# A nanobody against the Paenibacillus VCH-CASS1 domain protein

The binder covered a mixed surface of strand, loop and helix on the Integron cassette protein VCH-CASS1 chain domain-containing protein from Paenibacillus. The sequence used may be one domain of that protein.

Target: MIVLTNSDQMREYLRGVLARAGHHAQNVEACIMALFGGVIAYKDKGTHLEVKEHDGDMKNVLRAQIKGKRYAFTYNHDGQCIEMREDSTRGSVKVSFDDNWTLSRIRTLFASL

Starting nanobody (VHH, 124 residues): EVQLVESGGGLVQPGGSLRLSCAASRFTSHYPFYYWVRQAPGKGLEWVSEILVYGDSTKYPDSVKGRFTISRDNAKNTLYLQMNSLRPEDTAVYYCAANRPSLDPRRSGDYDYRGQGTLVTVSS

A model of the two together, with the target as the first chain:
């Protein structure tokens, strides 16, 4: 896991995820922006976002702590959605996001975690 | 696909209480918001509660706030509506419903999945 500690790392991560989504996951491009903003806005103060690494490359897996619990956000290609899982990529799926989600509904979810 | 079956309706006197149940075939990560809605004779659908099944959010319109309580048992895939201090104007067919997050169920009246309903009659 790579820790995102500054805005340049966050910029690099987000640009990479959006570029890959444009090729492989067009039905989640808008919700990637909303989820990234939501995670930053609702993550616990003093904690950092973490991203999964494979062979030096950032993967499309983000972990954050929200209200004392850890969540992993990962793309499910077969389901064409971004899954919010408990703790890690092996955790149970709590919510599946795609571009059918409104910003209002995403905000409600994050506020209720 | 989500299948929803309501039960627990009946005849009750004003001021009485009734508990409705909604059996869902499953709660899915794609439909984390569930609803109770009702339709009085000759009227459109009115939402009466919302619950997030993977969080701590419940919501009610002013007409039922403080009298109705939505709840869930995720292990049983079941939603409940506890209705207290019932009034004649609460008489309606009550439906359990689920929606994709793209719809505003409070304004559109459209629901992706809705059961067959259970009749609640409040009369002396």
């Amino acid at each position: 896991m790579i820790v995102l500690t500054n805005s340049d790392q966050m910029r690099e991560y987000l640009r990479g995820v959006l570029a890959r989504a444009g090729h492989h996951a067009q039905n989640v491009e808008a919700c990637i922006m909303a989820l990234f903003g939501g995670v930053i806005a609702y993550k616990d103060k003093g904690t950092h976002l973490e991203v999964k690494e494979h062979d030096g490359d950032m993967k499309n897996v983000l972990r954050a702590q929200i209200k004392g619990k850890r969540y992993a956000f990962t793309y499910n290609h077969d389901g064409q959605c971004i899954e919010m899982r408990e703790d890690s990529t092996r955790g149970s799926v709590k919510v599946s996001f795609d571009d059918n989600w409104t910003l209002s509904r995403i905000r409600t979810l994050f506020a209720s975690l | 696909e989500v299948q929803l079956v309501e039960s627990g309706g009946g005849l009750v006197q004003p001021g009485g209480s009734l508990r409705l149940s909604c059996a869902a075939s499953r709660f899915t990560s794609h439909y984390p918001f569930y609803y109770w809605v009702r339709q009085a004779p000759g009227k459109g659908l009115e939402w009466v509660s919302e619950i997030l099944v993977y969080g701590d959010s419940t919501k009610y319109p002013d007409s039922v706030k403080g009298r109705f309580t939505i709840s869930r048992d995720n292990a049983k895939n079941t939603l409940y509506l506890q209705m207290n201090s019932l009034r004649p104007e609460d008489t309606a067919v009550y439906y359990c419903a689920a929606n994709r997050p793209s719809l505003d169920p409070r304004r559109s009246g459209d629901y992706d999945y809705r059961g067959q309903g259970t009749l609640v009659t409040v009369s002396s």

Numbering runs sequentially along each chain and follows no antibody scheme. At the start, the binder's CDR1 reached from target strand residues C81, V95 and S96 across W101 to the helix at R105 and T108. CDR2 met target K94, R105, L109 and S112, while CDR3 lay against target N100, W101 and R105.

Every structure and outcome here was computed, and none was measured in a lab. Each mutant was made from the best binder so far, called the parent, and compared with it.

## 1. P101->G + L103->S

In our computational screen, P101->G + L103->S was predicted to strengthen binding. In CDR3, the proline had packed against target W101 and R105, whereas the glycine formed a backbone-to-backbone hydrogen bond with target T102. Glycine has the amide hydrogen and flexibility that proline lacks, which may have allowed this. Binder L103 had no steady contact, and the serine only grazed target R105.

Elsewhere, binder S29, P32 and S57 gained packing on target V93, V95 and S112, respectively, while binder F33 left target T108 and binder S102 lost its backbone bond to target N100. Both mutations were carried forward, with their separate contributions unknown.

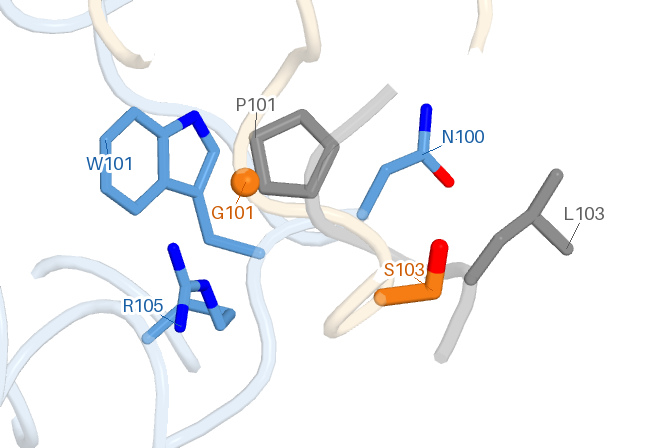
P101->G + L103->S is shown with old side chains in gray, new ones in orange, and target N100, W101 and R105 in blue. In every panel, a dashed line is a polar contact in that particular model; the text counts only contacts that most of the models share.

## 2. S57->T + G101->H

The S57->T + G101->H mutant showed far poorer predicted binding. Binder S57 in CDR2 had rested on target S112, and binder G101 had bonded to the backbone of target T102. The mutant could not be placed reliably on the target. A histidine ring may have crowded the close backbone approach, though threonine's added methyl could also have contributed.

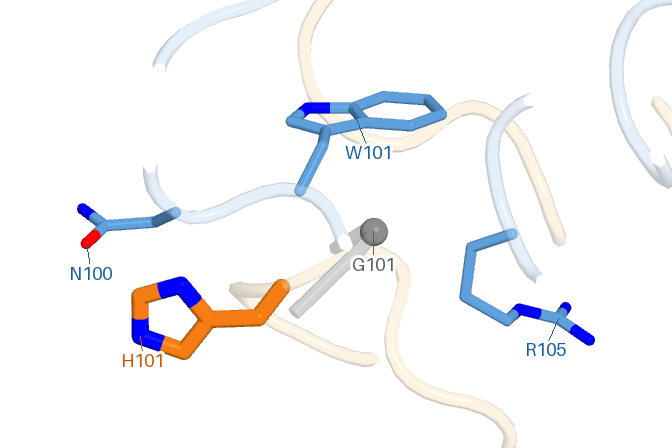
G101->H is laid onto the parent's pose beside target N100, W101 and R105.

## 3. S29->N + D104->W

In terms of predicted binding, S29->N + D104->W made the binder far inferior to the parent. Binder S29 had packed on target V93 and V95 and hydrogen-bonded to target S96, while binder D104 had formed a salt bridge with target R105. No dependable complex emerged. Tryptophan removed the charge needed for that bridge, and asparagine may have fitted the strand differently, so either could have been responsible.

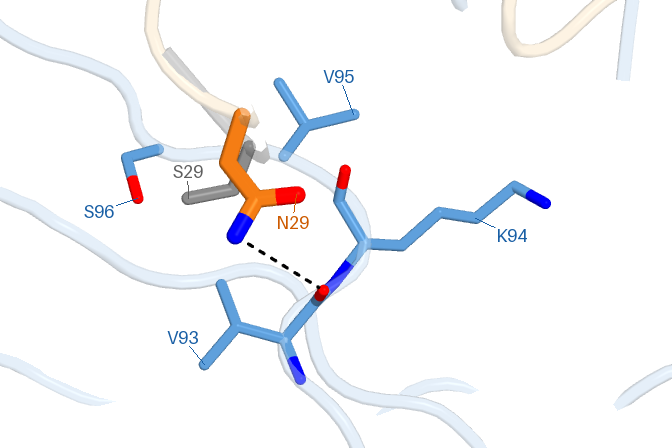
S29->N is shown with target V93, K94, V95 and S96.

## 4. S29->E + Y54->I

S29->E + Y54->I appeared inconsequential for modelled binding, and the parent was kept. The glutamate retained the packing on target V93 and V95 and the backbone bond to S96, with packing replacing serine's other hydrogen bond to that residue. In CDR2, the isoleucine kept tyrosine's contact with target K94 and added target Y71 and L113. Small gains and losses may have cancelled.

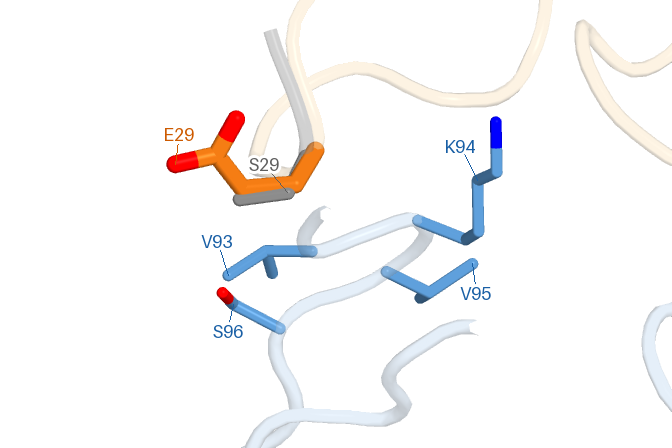
S29->E is shown beside target V93, K94, V95 and S96.

## 5. F33->V + Y35->E

In our screen, F33->V + Y35->E was predicted to weaken binding greatly. In CDR1, F33 had lain against target W101 and R105, and Y35 had hydrogen-bonded to the same arginine. The mutant had no well-defined binding position. Both replacements were shorter and lacked a ring, so they probably could not enclose the arginine, despite glutamate's complementary charge.

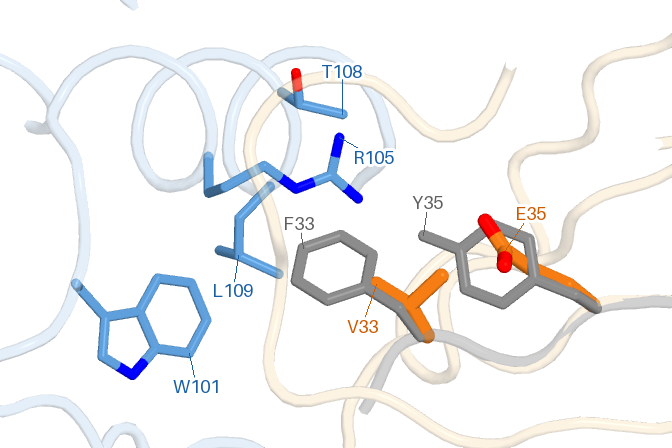
F33->V + Y35->E is laid onto the parent's pose near target W101, R105, T108 and L109.

## 6. S29->N + G101->F

The S29->N + G101->F mutant showed much poorer computed binding. Both original residues had made backbone hydrogen bonds, the serine to target S96 and the glycine to target T102, and the new arrangement was too uncertain to read. A clash from phenylalanine was plausible, but S29->N had also been present in mutant 3 and could not be cleared.

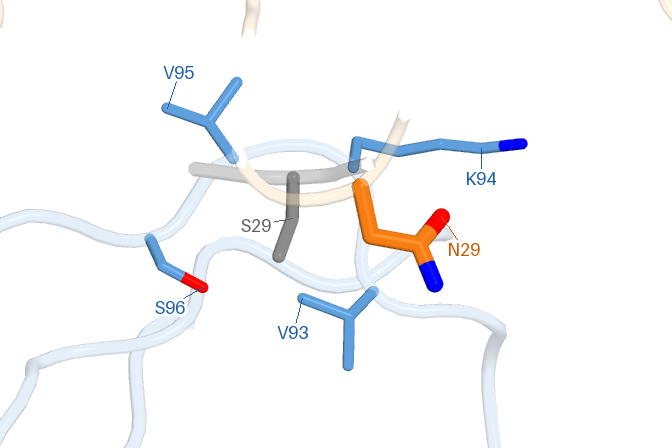
S29->N is overlaid on the parent's pose with target V93, K94, V95 and S96.

## 7. H30->Y + Y54->M

H30->Y + Y54->M left the binder on par with the parent in predicted binding and was not kept. Tyrosine packed on target C81 and S96 as histidine had, suggesting that either ring suited this CDR1 site. Methionine kept the contact with target K94 and reached the hydrophobic target residues V95 and L113. Binder D56 lost its backbone bond to target S112, perhaps offsetting that packing.

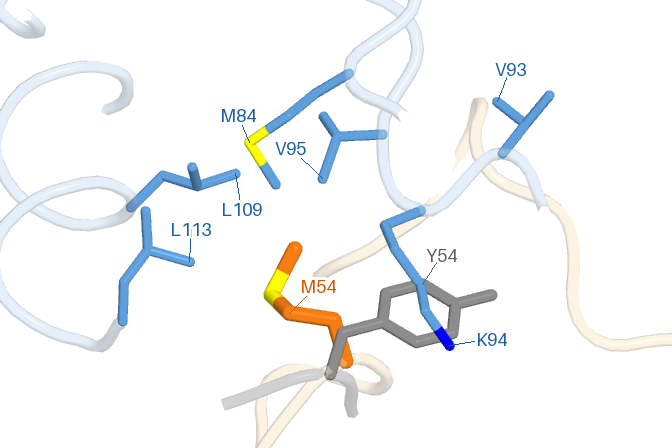
Y54->M is shown among target M84, V93, K94, V95, L109 and L113.

## 8. S29->F + H30->S

S29->F + H30->S appeared highly detrimental to modelled binding. These CDR1 neighbors had together covered target C81, V93, V95 and S96, and no trustworthy placement remained. Putting a ring at the small position and a small residue at the ring position may have spoiled their fit against the strands.

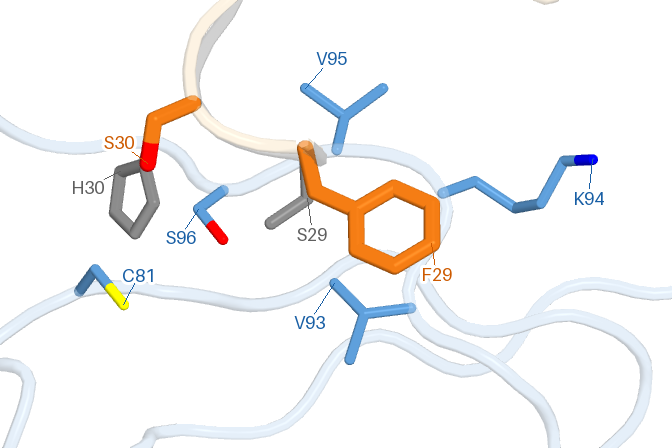
S29->F + H30->S is shown with target C81, V93, K94, V95 and S96.

## 9. H30->S + Y54->E

H30->S + Y54->E was predicted to weaken binding sharply. The histidine had contacted target C81 and S96, and the tyrosine target K94, but the mutant's contacts could not be assigned. Although glutamate might have paired with that lysine, it would also have brought charge close to hydrophobic side chains. Losing the histidine ring was another possible cause.

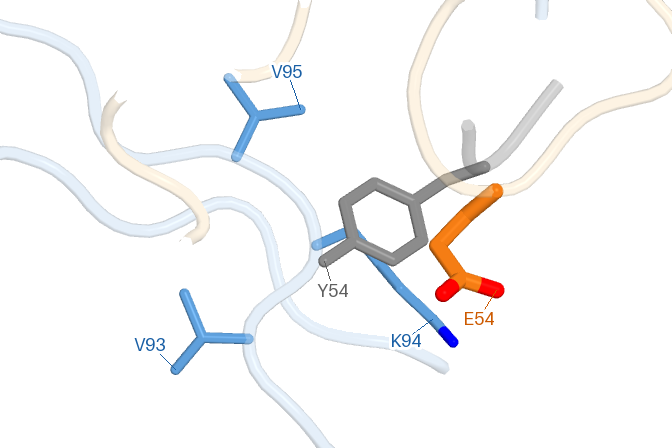
Y54->E is shown near target V93, K94 and V95.

## 10. S57->I + G101->E

The S57->I + G101->E mutant showed far weaker predicted binding. Two small residues, facing target S112 and T102 respectively, gave way to larger ones, and the binder found no convincing position. As in mutant 2, the result suggested limited room at one or both sites.

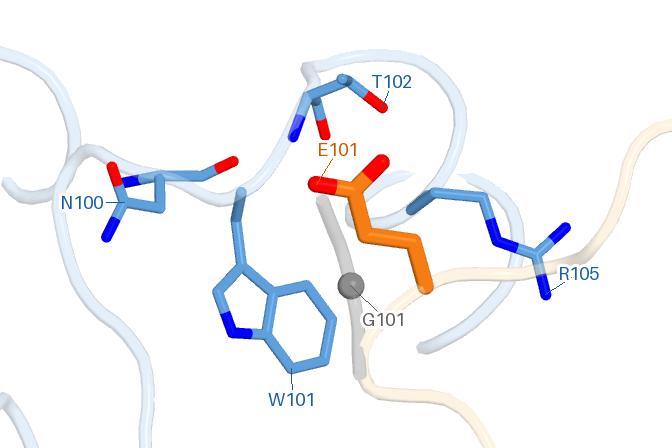
G101->E is laid onto the parent's pose beside target N100, W101, T102 and R105.

## 11. D56->Q + D104->K

In computed binding, D56->Q + D104->K made the binder inferior to the parent. Glutamine lost the backbone bond to target S112 and only brushed it. Lysine lost the salt bridge to target R105 and made slight contact with target S104 and R105, consistent with repulsion between positive charges. Binder Y54 gained target M84 and L113, but the packing that binder S29, P32 and S57 had acquired in mutant 1 disappeared.

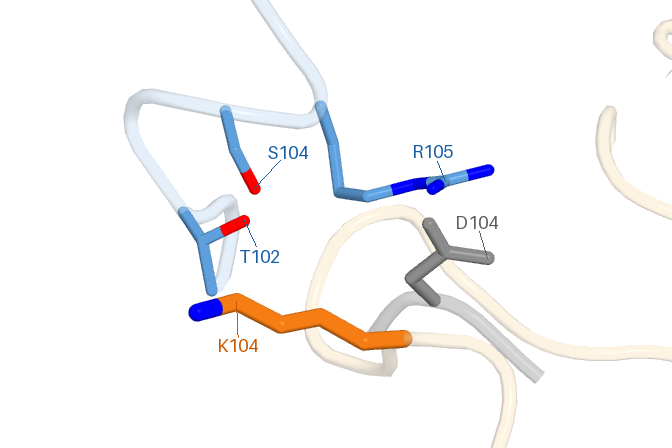
D104->K is shown with target T102, S104 and R105.

## 12. D56->N + S102->D

D56->N + S102->D appeared neutral for predicted binding, so the parent stayed. Asparagine gave up the backbone bond to target S112 for a glancing contact, while the new aspartate in CDR3 packed on target N100 as serine had. Together with mutant 7, this suggested that the CDR2 backbone bond was dispensable.

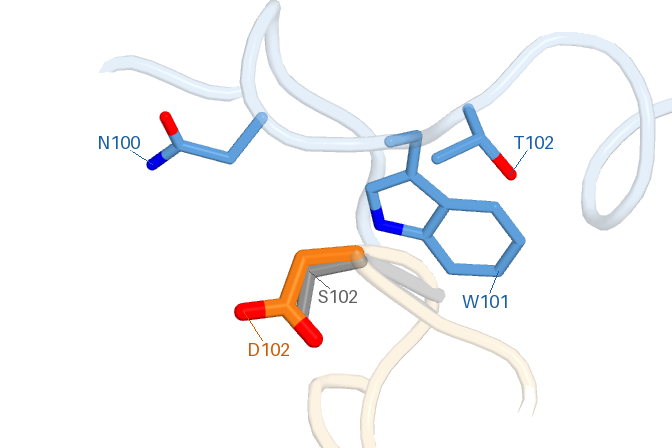
S102->D is shown beside target N100, W101 and T102.

## 13. F33->N + S102->D

Our screen predicted that F33->N + S102->D would weaken binding severely. The phenylalanine had packed on target W101 and R105 and the serine on target N100, and no reliable complex was obtained. Because S102->D had been tolerated in mutant 12, F33->N was the likelier cause. A small polar amide is a poor substitute for a flat ring against tryptophan and arginine.

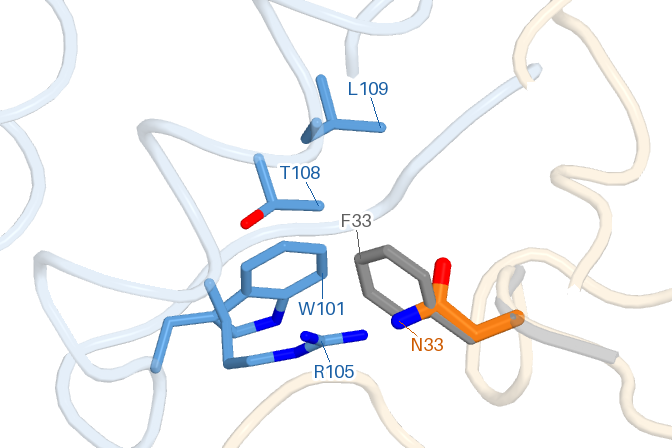
F33->N is overlaid on the parent's pose near target W101, R105, T108 and L109.

## 14. D56->T + G101->D

The D56->T + G101->D mutant showed much poorer modelled binding. The original residues had made backbone bonds to target S112 and T102, respectively, and the mutant's placement was unresolved. The first bond had been lost before without an overall penalty, so suspicion fell on replacing the glycine.

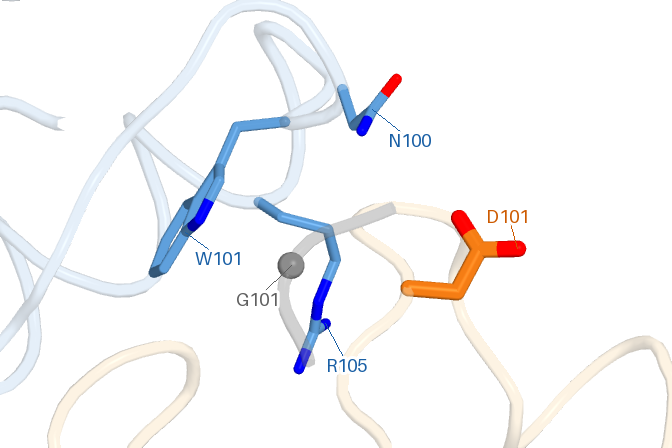
G101->D is laid onto the parent's pose with target N100, W101 and R105.

## 15. Y54->V + S102->N

In terms of expected binding, Y54->V + S102->N made the binder superior to the parent. Valine kept the contact with target K94 and added target L113, while asparagine preserved the packing on target N100. A compact aliphatic group may have suited the leucine nearby. However, isoleucine and methionine had also reached it in mutants with no net gain, so that contact alone did not explain the result. Both mutations were carried forward.

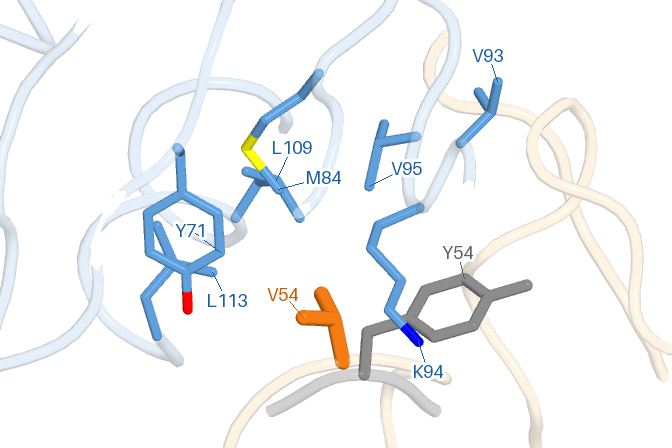
Y54->V is shown among target Y71, M84, V93, K94, V95, L109 and L113.

## 16. T28->D + R107->I

T28->D + R107->I appeared beneficial to predicted binding. Neither the CDR1 position nor the CDR3 position touched the target steadily before or after, so the contacts offered no explanation. Both changes shifted the binder's charge in the negative direction, which conceivably helped near target K94 and R105. The pair was carried forward.

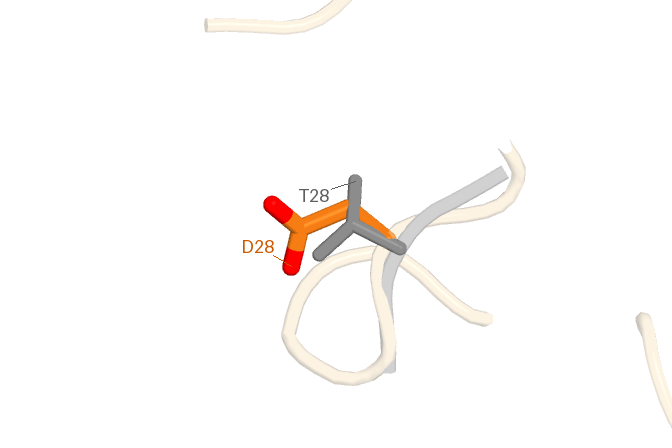
T28->D is shown with no target residue close enough to draw.

## 17. L52->R + N102->H

In our screen, L52->R + N102->H was predicted to weaken binding greatly. Binder L52 in CDR2 had packed on target L109 and S112, and binder N102 on target N100. The mutant settled into no clear orientation. A long, charged arginine probably suited the helix's leucine poorly, although the histidine's effect was not isolated.

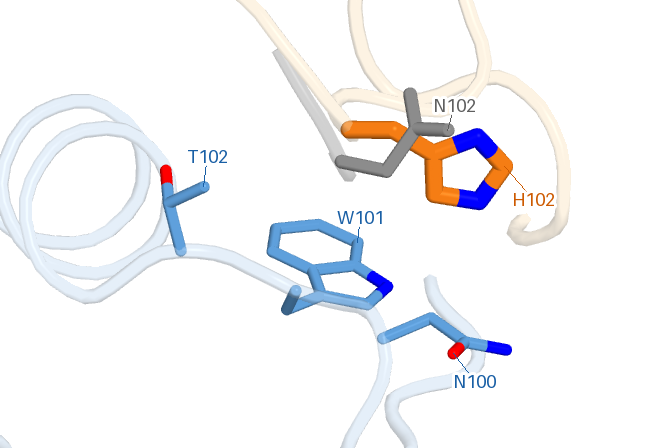
N102->H is overlaid on the parent's pose beside target N100, W101 and T102.

## 18. Y35->D + N102->R

The Y35->D + N102->R mutant showed poorer computed binding. Aspartate lost tyrosine's hydrogen bond to target R105, presumably being too short to reach it. Arginine exchanged packing on target N100 for light touches along target N100, W101 and T102. New hydrogen bonds involving backbone, from binder G101 to target T102 and binder S103 to target R105, did not compensate.

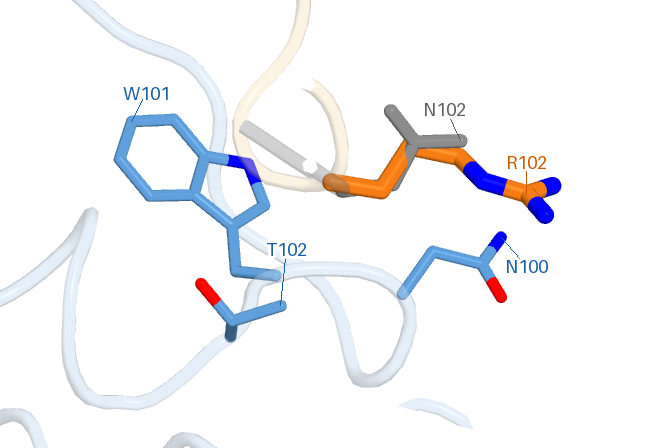
N102->R is shown with target N100, W101 and T102.

## 19. H30->S + D104->E

H30->S + D104->E made the binder inferior to the parent in predicted binding. Serine scarcely reached target S96, on which histidine had packed. Glutamate kept the salt bridge to target R105 but lost aspartate's packing against it. Reduced packing at either site could have accounted for the decline.

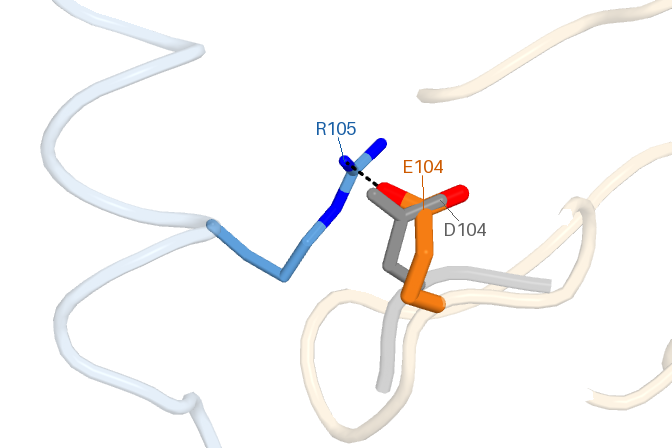
D104->E is shown beside target R105.

## The final design

Mutant 16 was the best design overall. It carried P101->G + L103->S + Y54->V + S102->N + T28->D + R107->I and was predicted to bind far better than the starting nanobody, with a confidently modelled interface.

Final sequence: EVQLVESGGGLVQPGGSLRLSCAASRFDSHYPFYYWVRQAPGKGLEWVSEILVVGDSTKYPDSVKGRFTISRDNAKNTLYLQMNSLRPEDTAVYYCAANRGNSDPRISGDYDYRGQGTLVTVSS

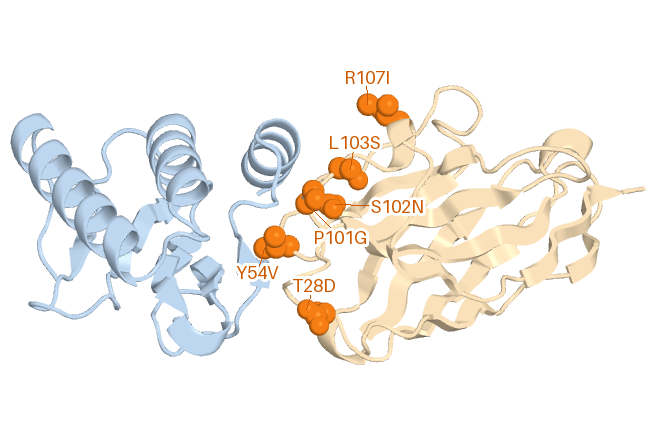
The final complex is shown with the target in pale blue, the binder in pale orange, and side chains that differ from the start as orange spheres.

## What this target wants from a binder

The predictions favored surrounding target R105 with rings and acids. Binder F33 packed on it and on target W101, binder Y35 hydrogen-bonded to it, and binder D104 and the untested E50 formed salt bridges. They also favored glycine at binder position 101, bonded to the backbone of target T102. Next to it, binder position 102 accepted serine, aspartate or asparagine against target N100.

Along the target's strands, the predictions favored a backbone bond from binder position 29 to target S96, which serine or glutamate supplied, and a histidine or tyrosine ring at binder position 30. In CDR2, they favored leucine at 52 against target L109, serine at 57 against target S112, and a hydrophobic residue at 54, where the final valine met target M84, K94 and L113.

The binder changes to avoid, by these predictions, were replacing G101, removing the rings at 30, 33 or 35, introducing charge at 52 or 54, enlarging S57, replacing D104, and putting asparagine or phenylalanine at 29 or histidine or arginine at 102. Because every mutant changed two residues, each of these single-position preferences remains an inference.